Nanobody designs against the transcriptional regulator YhcF

The target is the GntR-family DNA-binding transcriptional regulator YhcF from Cellulomonas sp. SLBN-39.

Target sequence: MPVYEQIRGQVAGLVQIGVLRGGERLPSVRALASDLGVAVNTVARAYQELQAGGYVVTSRRGGTQVVGSPPTHDLGPVREAAAVLARRARDLGVDADSVHAFVAEAIRLEEAADGS

Starting nanobody, numbered sequentially like the target: QVQLVESGGGLVQAGGSLRLSCAASGFSVAINLLRWYRQAPGKEREWVAAIVGLTGRTYYADSVKGRFTISRDNAKNTVYLQMNSLKPEDTAVYYCNVLSFPNAYYYYLYWGQGTQVTVSA

All complexes described here are computer models, and the binding outcomes are predictions drawn from them rather than measurements.

Design 1. The nanobody receives Thr55Val in CDR2 and Tyr107Lys in CDR3. Thr55 hydrogen-bonds to target Glu24, while Tyr107 has no regular partner. The variant's predicted affinity is higher than that of the starting nanobody, and it becomes the parent. Val55 lies against target Leu20 and Glu24, and Lys107 stays free. Trading a hydroxyl for a methyl may suit the neighboring leucine, but neither mutation can be credited alone.

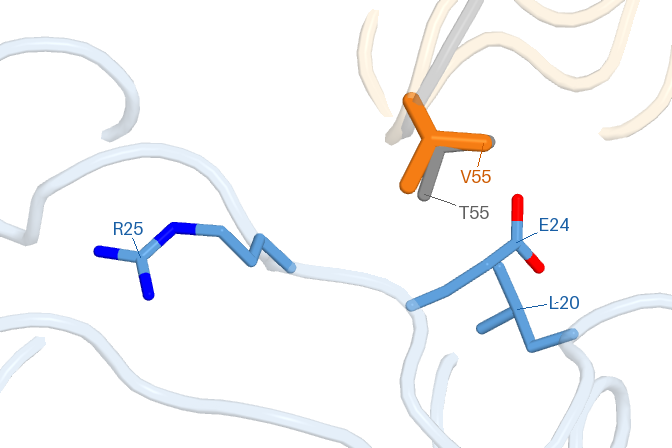
Thr55Val, old side chain in gray and new in orange, with target Leu20, Glu24 and Arg25 in blue. In every panel, a dashed line is a polar contact in that particular model; only those that persist from model to model count as bonds in the text.

Design 2. Ile31Leu alters a CDR1 residue that rests against target Ile7, Gln10, Leu32 and Leu36. In the models the mutation appears to boost binding, and it is carried forward. Leu31 keeps these partners except Leu32, and a backbone hydrogen bond between binder Leu99 and target Gln10 disappears. Leucine's shape may fit this largely nonpolar helical surface better, though the contacts do not explain the gain.

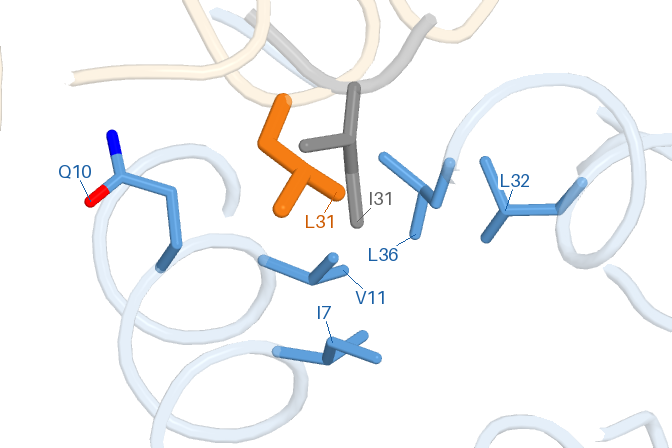
Ile31Leu with target Ile7, Gln10, Val11, Leu32 and Leu36.

Design 3. Leu31Val is paired with Phe101His in CDR3. Leu31 touches target Ile7, Gln10 and Leu36; Phe101 covers target Gln10, Leu14 and Ile17 and has a backbone hydrogen bond with Gln10. The substitutions sharply reduce predicted affinity, so the parent stands. The nanobody repositions, Val31 loses Ile7, and His101 loses Leu14 and Ile17. Added hydrogen bonding to Gln10 apparently cannot offset smaller, less hydrophobic side chains, though either mutation could be responsible.

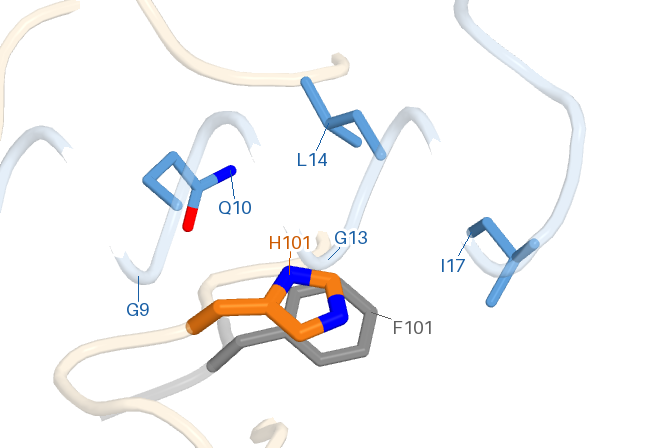
Phe101His with target Gln10, Gly13, Leu14 and Ile17.

Design 4. Asn32Phe removes a CDR1 amide that hydrogen-bonds to target Gln10, and Leu109Lys replaces an unengaged CDR3 residue. The pair is expected to weaken the complex and is dropped. Phe32 leans on Gln10, while Lys109 finds no partner. Placing a nonpolar ring against a polar amide may be the cost, but the lysine's share is unknown.

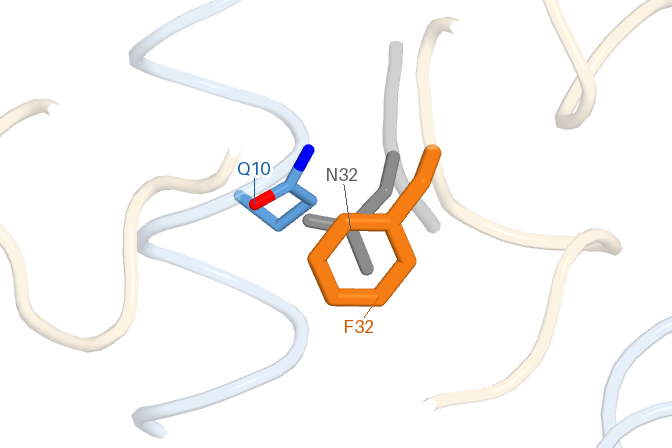
Asn32Phe with target Gln10.

Design 5. Tyr105Arg changes a CDR3 residue that has no lasting contact in this parent. For predicted binding the mutation is neutral, and it is not kept. Arg105 forms a salt bridge with target Asp114, while binder Phe101 loses its packing against target Gln10. An ion pair at the edge of an interface may barely repay the cost of shedding water.

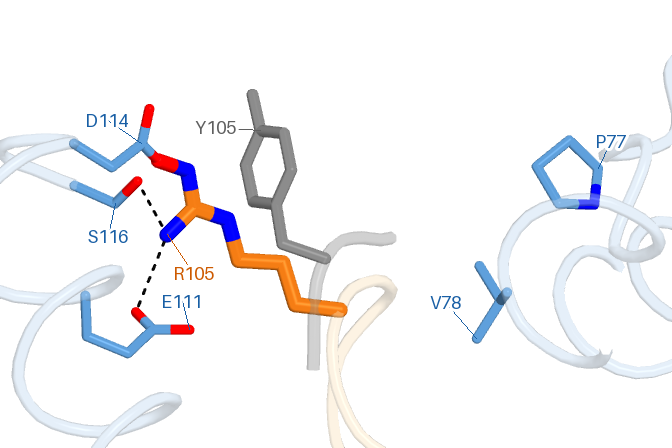
Tyr105Arg with target Pro77, Val78, Glu111 and Asp114.

Design 6. Leu54Thr affects a CDR2 residue nestled among target Val11, Leu20, Leu26, Pro27 and Leu32. Modeled affinity is far lower than that of the parent, which is retained. Thr54 reaches only Pro27, and the nanobody settles differently. This lone mutation suggests that Leu54 is a hydrophobic anchor, filling a pocket that a short, polar side chain cannot.

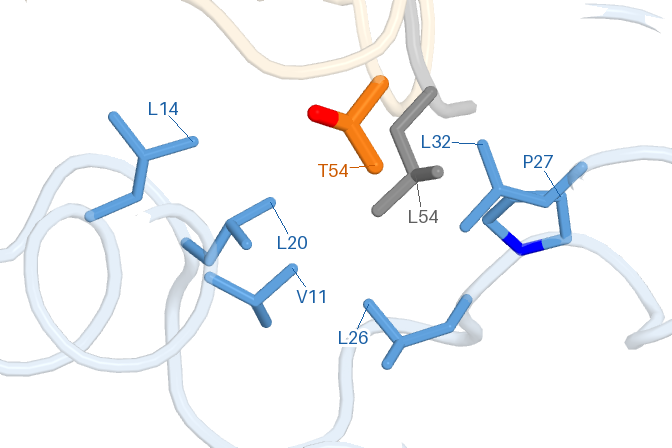
Leu54Thr with target Val11, Leu20, Leu26, Pro27 and Leu32.

Design 7. Ser28Phe in CDR1 comes with Tyr59Gln in CDR2. Ser28 grazes target Leu36, and Tyr59 hydrogen-bonds to target Arg21. The pair appears to improve binding in the models, making this the new parent. Phe28 rests on Leu36, Gln59 lets go of the target, and binder Tyr106 picks up target Ile107. Extra nonpolar contact is plausible as a cause, but the gain cannot be assigned to either mutation.

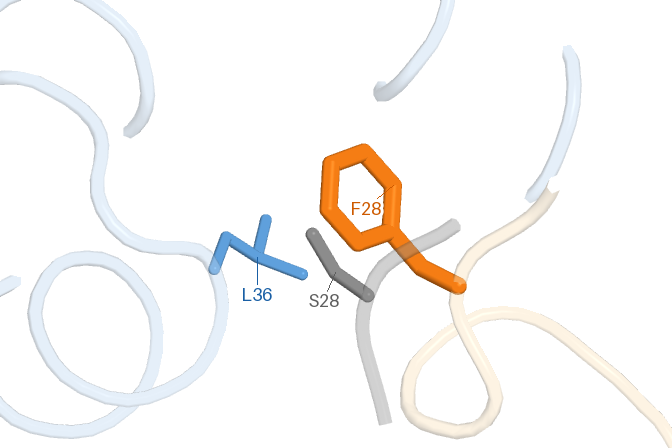
Ser28Phe with target Leu36.

Design 8. Val55Glu and Asn103Arg introduce charges. Val55 adjoins target Leu20 and Glu24, while Asn103 in CDR3 only brushes target Glu111. The substitutions greatly reduce predicted affinity and are discarded. Glu55 sits near the equally negative Glu24, and Arg103 goes unpaired. The nanobody moves, pulling its Leu54 off target Val11 and Leu32 and its Leu33 off target Val19. Repulsion next to the anchor is a likely contributor.

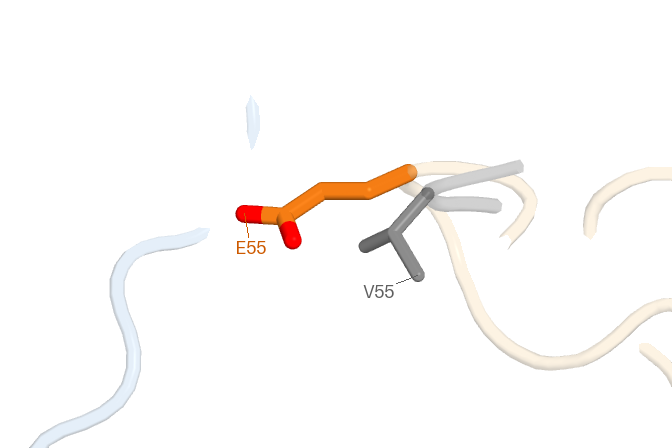
Val55Glu, with the old binder overlaid on the new pose and no target residue near enough to draw.

Design 9. Tyr106Asp and Tyr108Trp both fall in CDR3. Tyr106 lies along target Ile107 and Glu111, whereas Tyr108 is unengaged. The pair is expected to leave the complex about as stable, and the parent stays. Asp106 loses hold of the target, while Trp108 meets target Asp114. Either the changes cancel or this region contributes little.

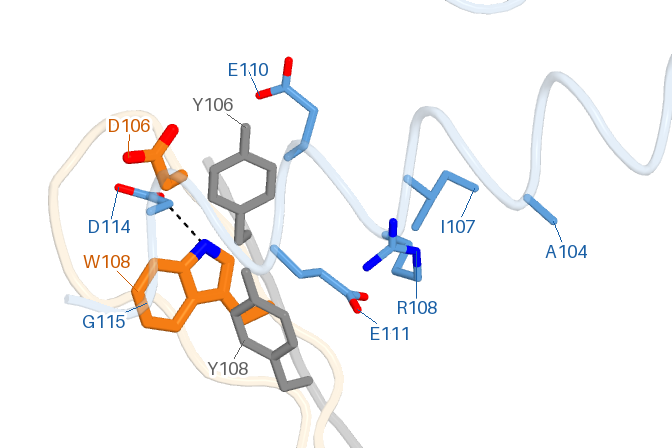
Tyr106Asp and Tyr108Trp with target Ile107, Arg108, Glu111 and Asp114.

Design 10. Asn103Ser shortens the CDR3 residue that skims target Glu111. For binding, the mutation is predicted to be neutral, and it is not adopted. Ser103 has no regular partner, which suggests that the asparagine's glancing contact is dispensable.

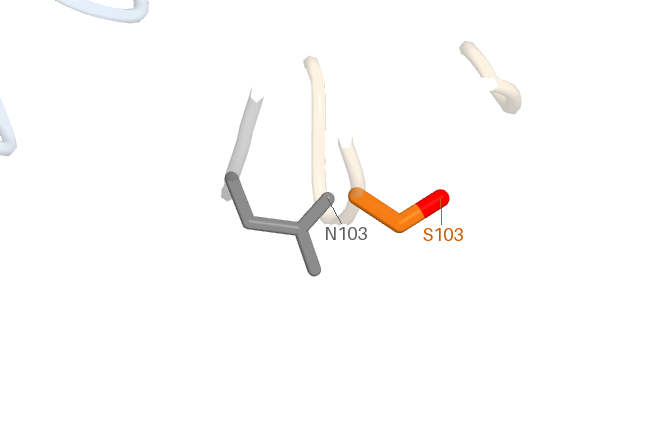
Asn103Ser, with the old binder superimposed on the new pose and no target residue close enough to show.

Design 11. Val52Tyr in CDR2 accompanies Phe101Val. Val52 touches target Val19 and Leu20, and Phe101 spans target Gln10, Gly13, Leu14 and Ile17. Computed affinity is lower than that of the parent, which remains. In an altered binding position, Val101 keeps only Gly13 and Leu14, and both Tyr52 and binder Leu54 lose target Leu20. Crowding by the tyrosine, the missing phenyl ring, or both may be at fault.

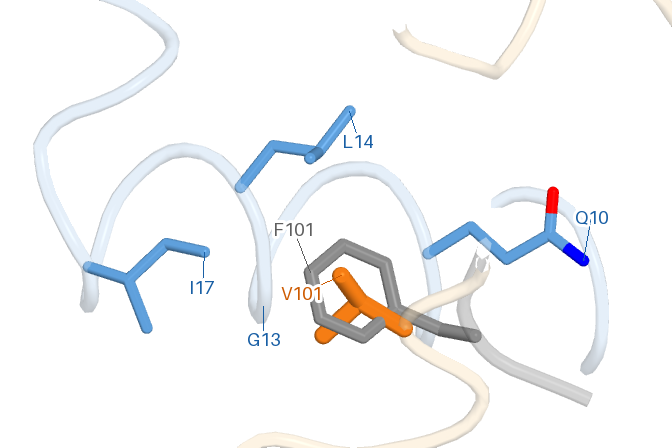
Phe101Val with target Gln10, Gly13, Leu14 and Ile17.

Design 12. Leu31Glu is combined with Arg57His in CDR2. Leu31 contacts target Ile7, Gln10 and Leu36. Arg57 forms a salt bridge with target Glu24, hydrogen-bonds to the backbone of target Val19, and lies against target Arg21 despite their shared charge. In the models the pair appears to compromise binding severely, and it is set aside. The nanobody shifts, Glu31 retains only Gln10, and His57 hydrogen-bonds to Glu24 without a salt bridge. Both a charge on a nonpolar patch and a lost ion pair could contribute.

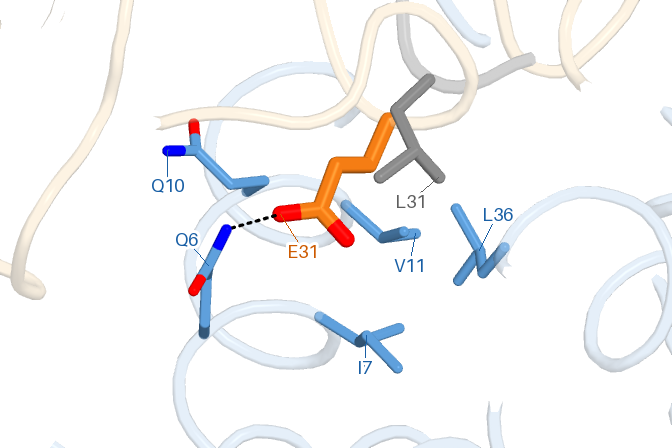
Leu31Glu with target Ile7, Gln10, Val11 and Leu36.

Design 13. Phe28Leu changes the residue covering target Leu36, and Arg57Ala truncates the partner of target Val19, Arg21 and Glu24. The substitutions strongly reduce predicted affinity and are not kept. The binding position changes; Leu28 still touches Leu36, but Ala57 reaches nothing. The missing arginine is therefore the likelier cause.

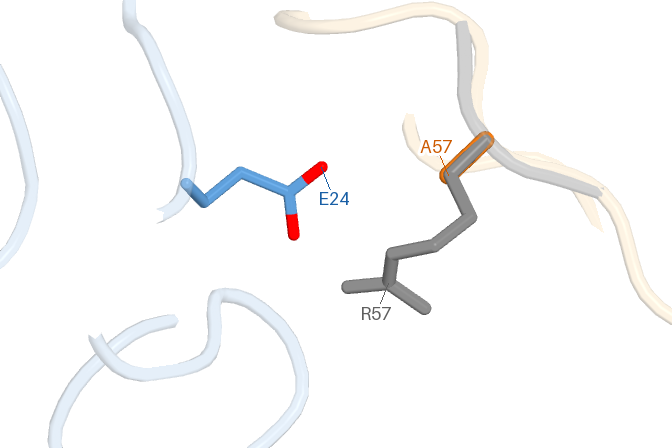
Arg57Ala with target Glu24, the old binder overlaid on the new pose.

Design 14. Leu109Asp places an acid at a CDR3 position that does not engage the target. It is expected to leave binding essentially unchanged, so the parent continues. Asp109 is also unengaged, which probably explains the tolerance. The nanobody does move, with its Asn32 hydrogen-bonding to target Gln10 and its Tyr106 leaving target Ile107.

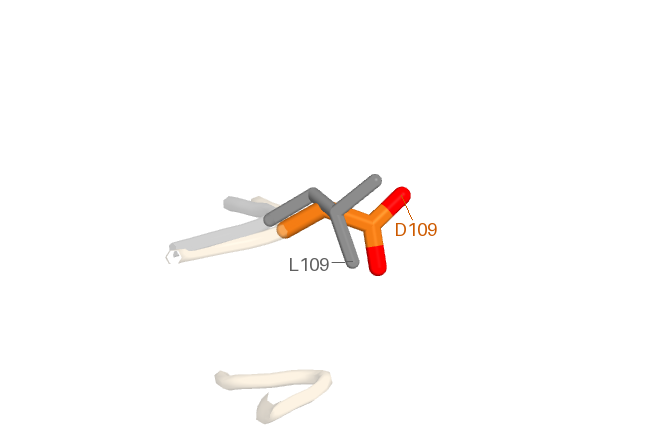
Leu109Asp, with the old binder laid over the new pose and no target residue within drawing range.

Design 15. Phe28Gly removes the ring next to target Leu36, and Arg57Glu reverses the charge paired with target Glu24. For predicted binding the combination is highly detrimental, and it is dropped. Gly28 loses Leu36, and Glu57 brings a negative charge close to Glu24. Turning attraction into repulsion probably accounts for much of the loss, although glycine may also loosen CDR1.

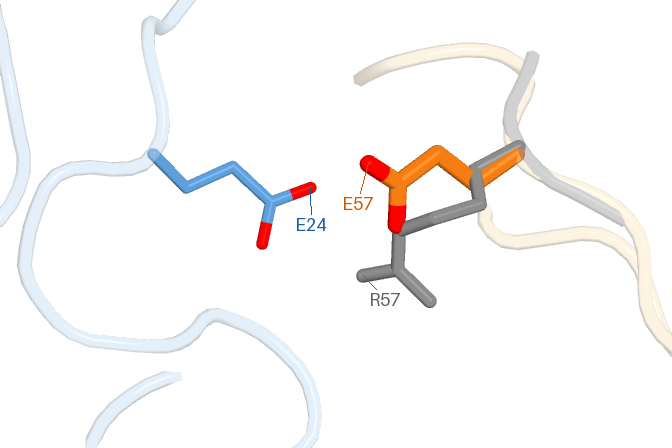
Arg57Glu with target Glu24, the old binder superimposed on the new pose.

Design 16. Phe101Tyr adds a hydroxyl to the ring lying over target Gln10, Gly13, Leu14 and Ile17, and Tyr108Lys replaces an unengaged residue. Predicted affinity is about the same as that of the parent, which is kept. Neither new residue holds a consistent contact. The contacts leave this tolerance unexplained, and it cautions against treating those of Phe101 as essential.

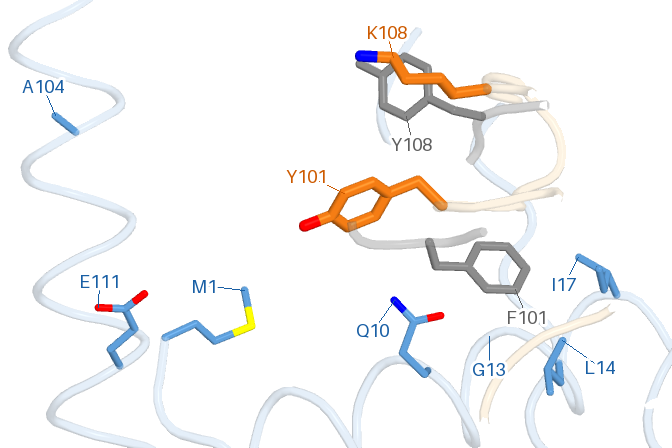
Phe101Tyr and Tyr108Lys with target Gln10, Gly13, Leu14, Ile17 and Glu111.

Design 17. Phe28Ser restores the original residue beside target Leu36, while Tyr108Val alters a position without a partner. The pair appears neutral in the models and is not carried forward. Ser28 only grazes Leu36, and Val108 stays free. The phenyl ring thus seems dispensable, casting doubt on its role in design 7 and pointing further to Arg57 in designs 13 and 15.

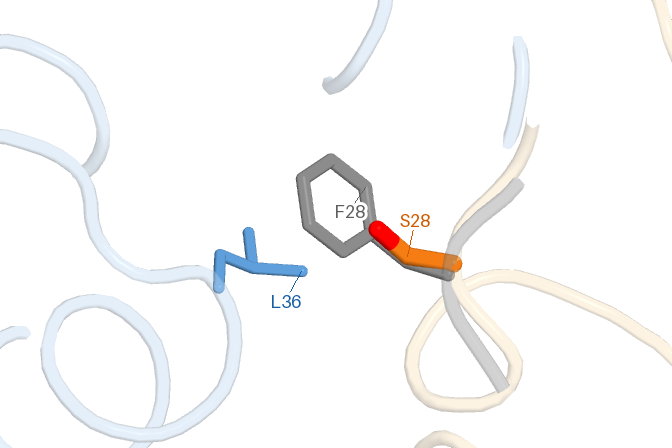
Phe28Ser with target Leu36.

Design 18. Leu31Ile and Val55Thr both return to starting residues. Leu31 meets target Ile7, Gln10 and Leu36, and Val55 meets target Leu20 and Glu24. The substitutions are neutral with respect to predicted affinity, and the parent stands. Ile31 trades Leu36 for Leu32, Thr55 keeps only faint contacts, and the repositioned nanobody gains hydrogen bonds to target Gln10 through Asn32 and Leu99. These may compensate, suggesting that the early gains depend on context.

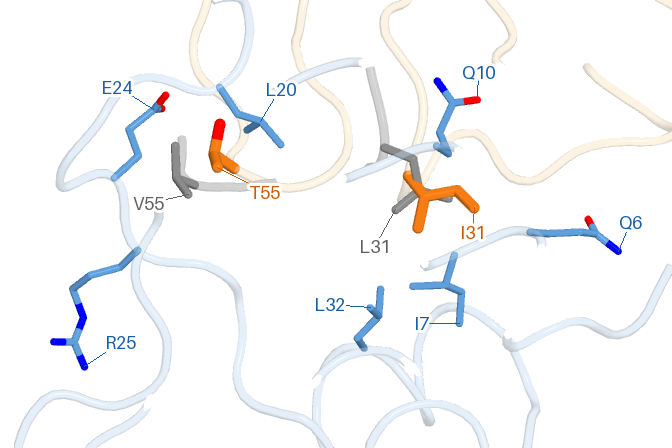
Leu31Ile and Val55Thr with target Ile7, Gln10, Leu20, Glu24 and Leu32.

Design 19. Leu99Trp enlarges a CDR3 residue that just brushes target Ile17. The mutation is expected to leave the complex much as it is, and it is not retained. Trp99 forms no persistent contact, so its added bulk apparently goes unused.

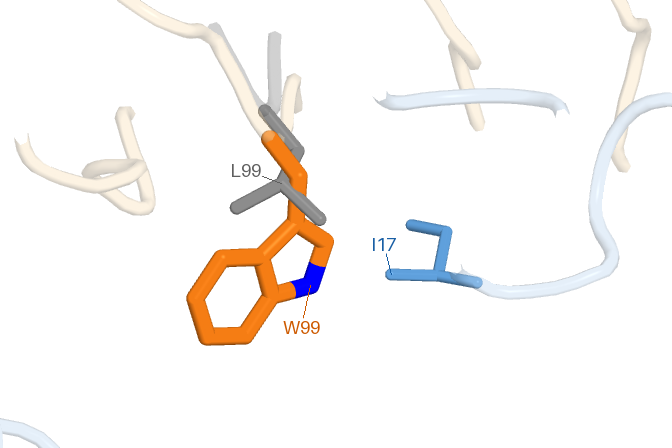
Leu99Trp with target Ile17.

The best design overall is design 7, which carries Ser28Phe, Ile31Leu, Thr55Val, Tyr59Gln and Tyr107Lys. It is predicted to bind far better than the starting nanobody, and its interface is modeled with confidence.

Final sequence: QVQLVESGGGLVQAGGSLRLSCAASGFFVALNLLRWYRQAPGKEREWVAAIVGLVGRTQYADSVKGRFTISRDNAKNTVYLQMNSLKPEDTAVYYCNVLSFPNAYYKYLYWGQGTQVTVSA

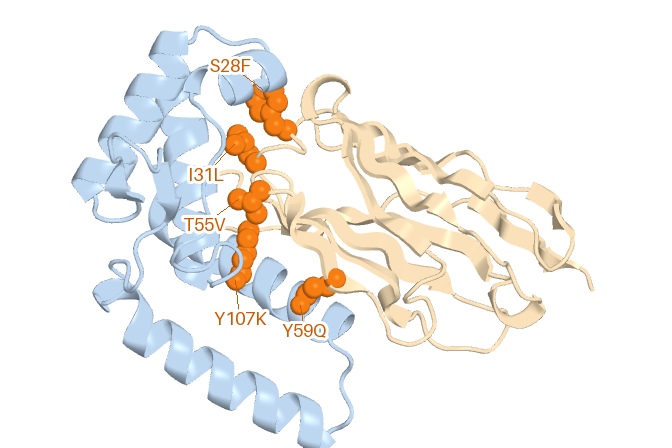
The final complex, target in pale blue and nanobody in pale orange, with side chains that differ from the start as orange spheres.

The predictions favor a binder that covers the target's nonpolar patches and complements target Glu24. The clearest preference is for leucine at binder position 54, in the pocket of target Val11, Leu20, Leu26, Pro27 and Leu32. Arginine at binder position 57, paired with Glu24, also seems central: every design that replaces it is predicted to bind far worse, although each has a second mutation.

Around these, the models favor leucine, or in some contexts isoleucine, at binder position 31 against target Ile7 and Gln10. Small uncharged residues suit binder positions 52 and 55 beside target Leu20, and position 101 accepts phenylalanine or tyrosine. Binder positions 28, 99, 103, 105, 106, 108 and 109 each tolerate some change, and new contacts with target Asp114 bring no predicted gain.

The predictions argue against a short polar residue at binder position 54. On the evidence of paired mutations, they also disfavor acids at 55 or 57 near target Glu24, valine or glutamate at 31, histidine or valine at 101, and bulky rings at 32 or 52.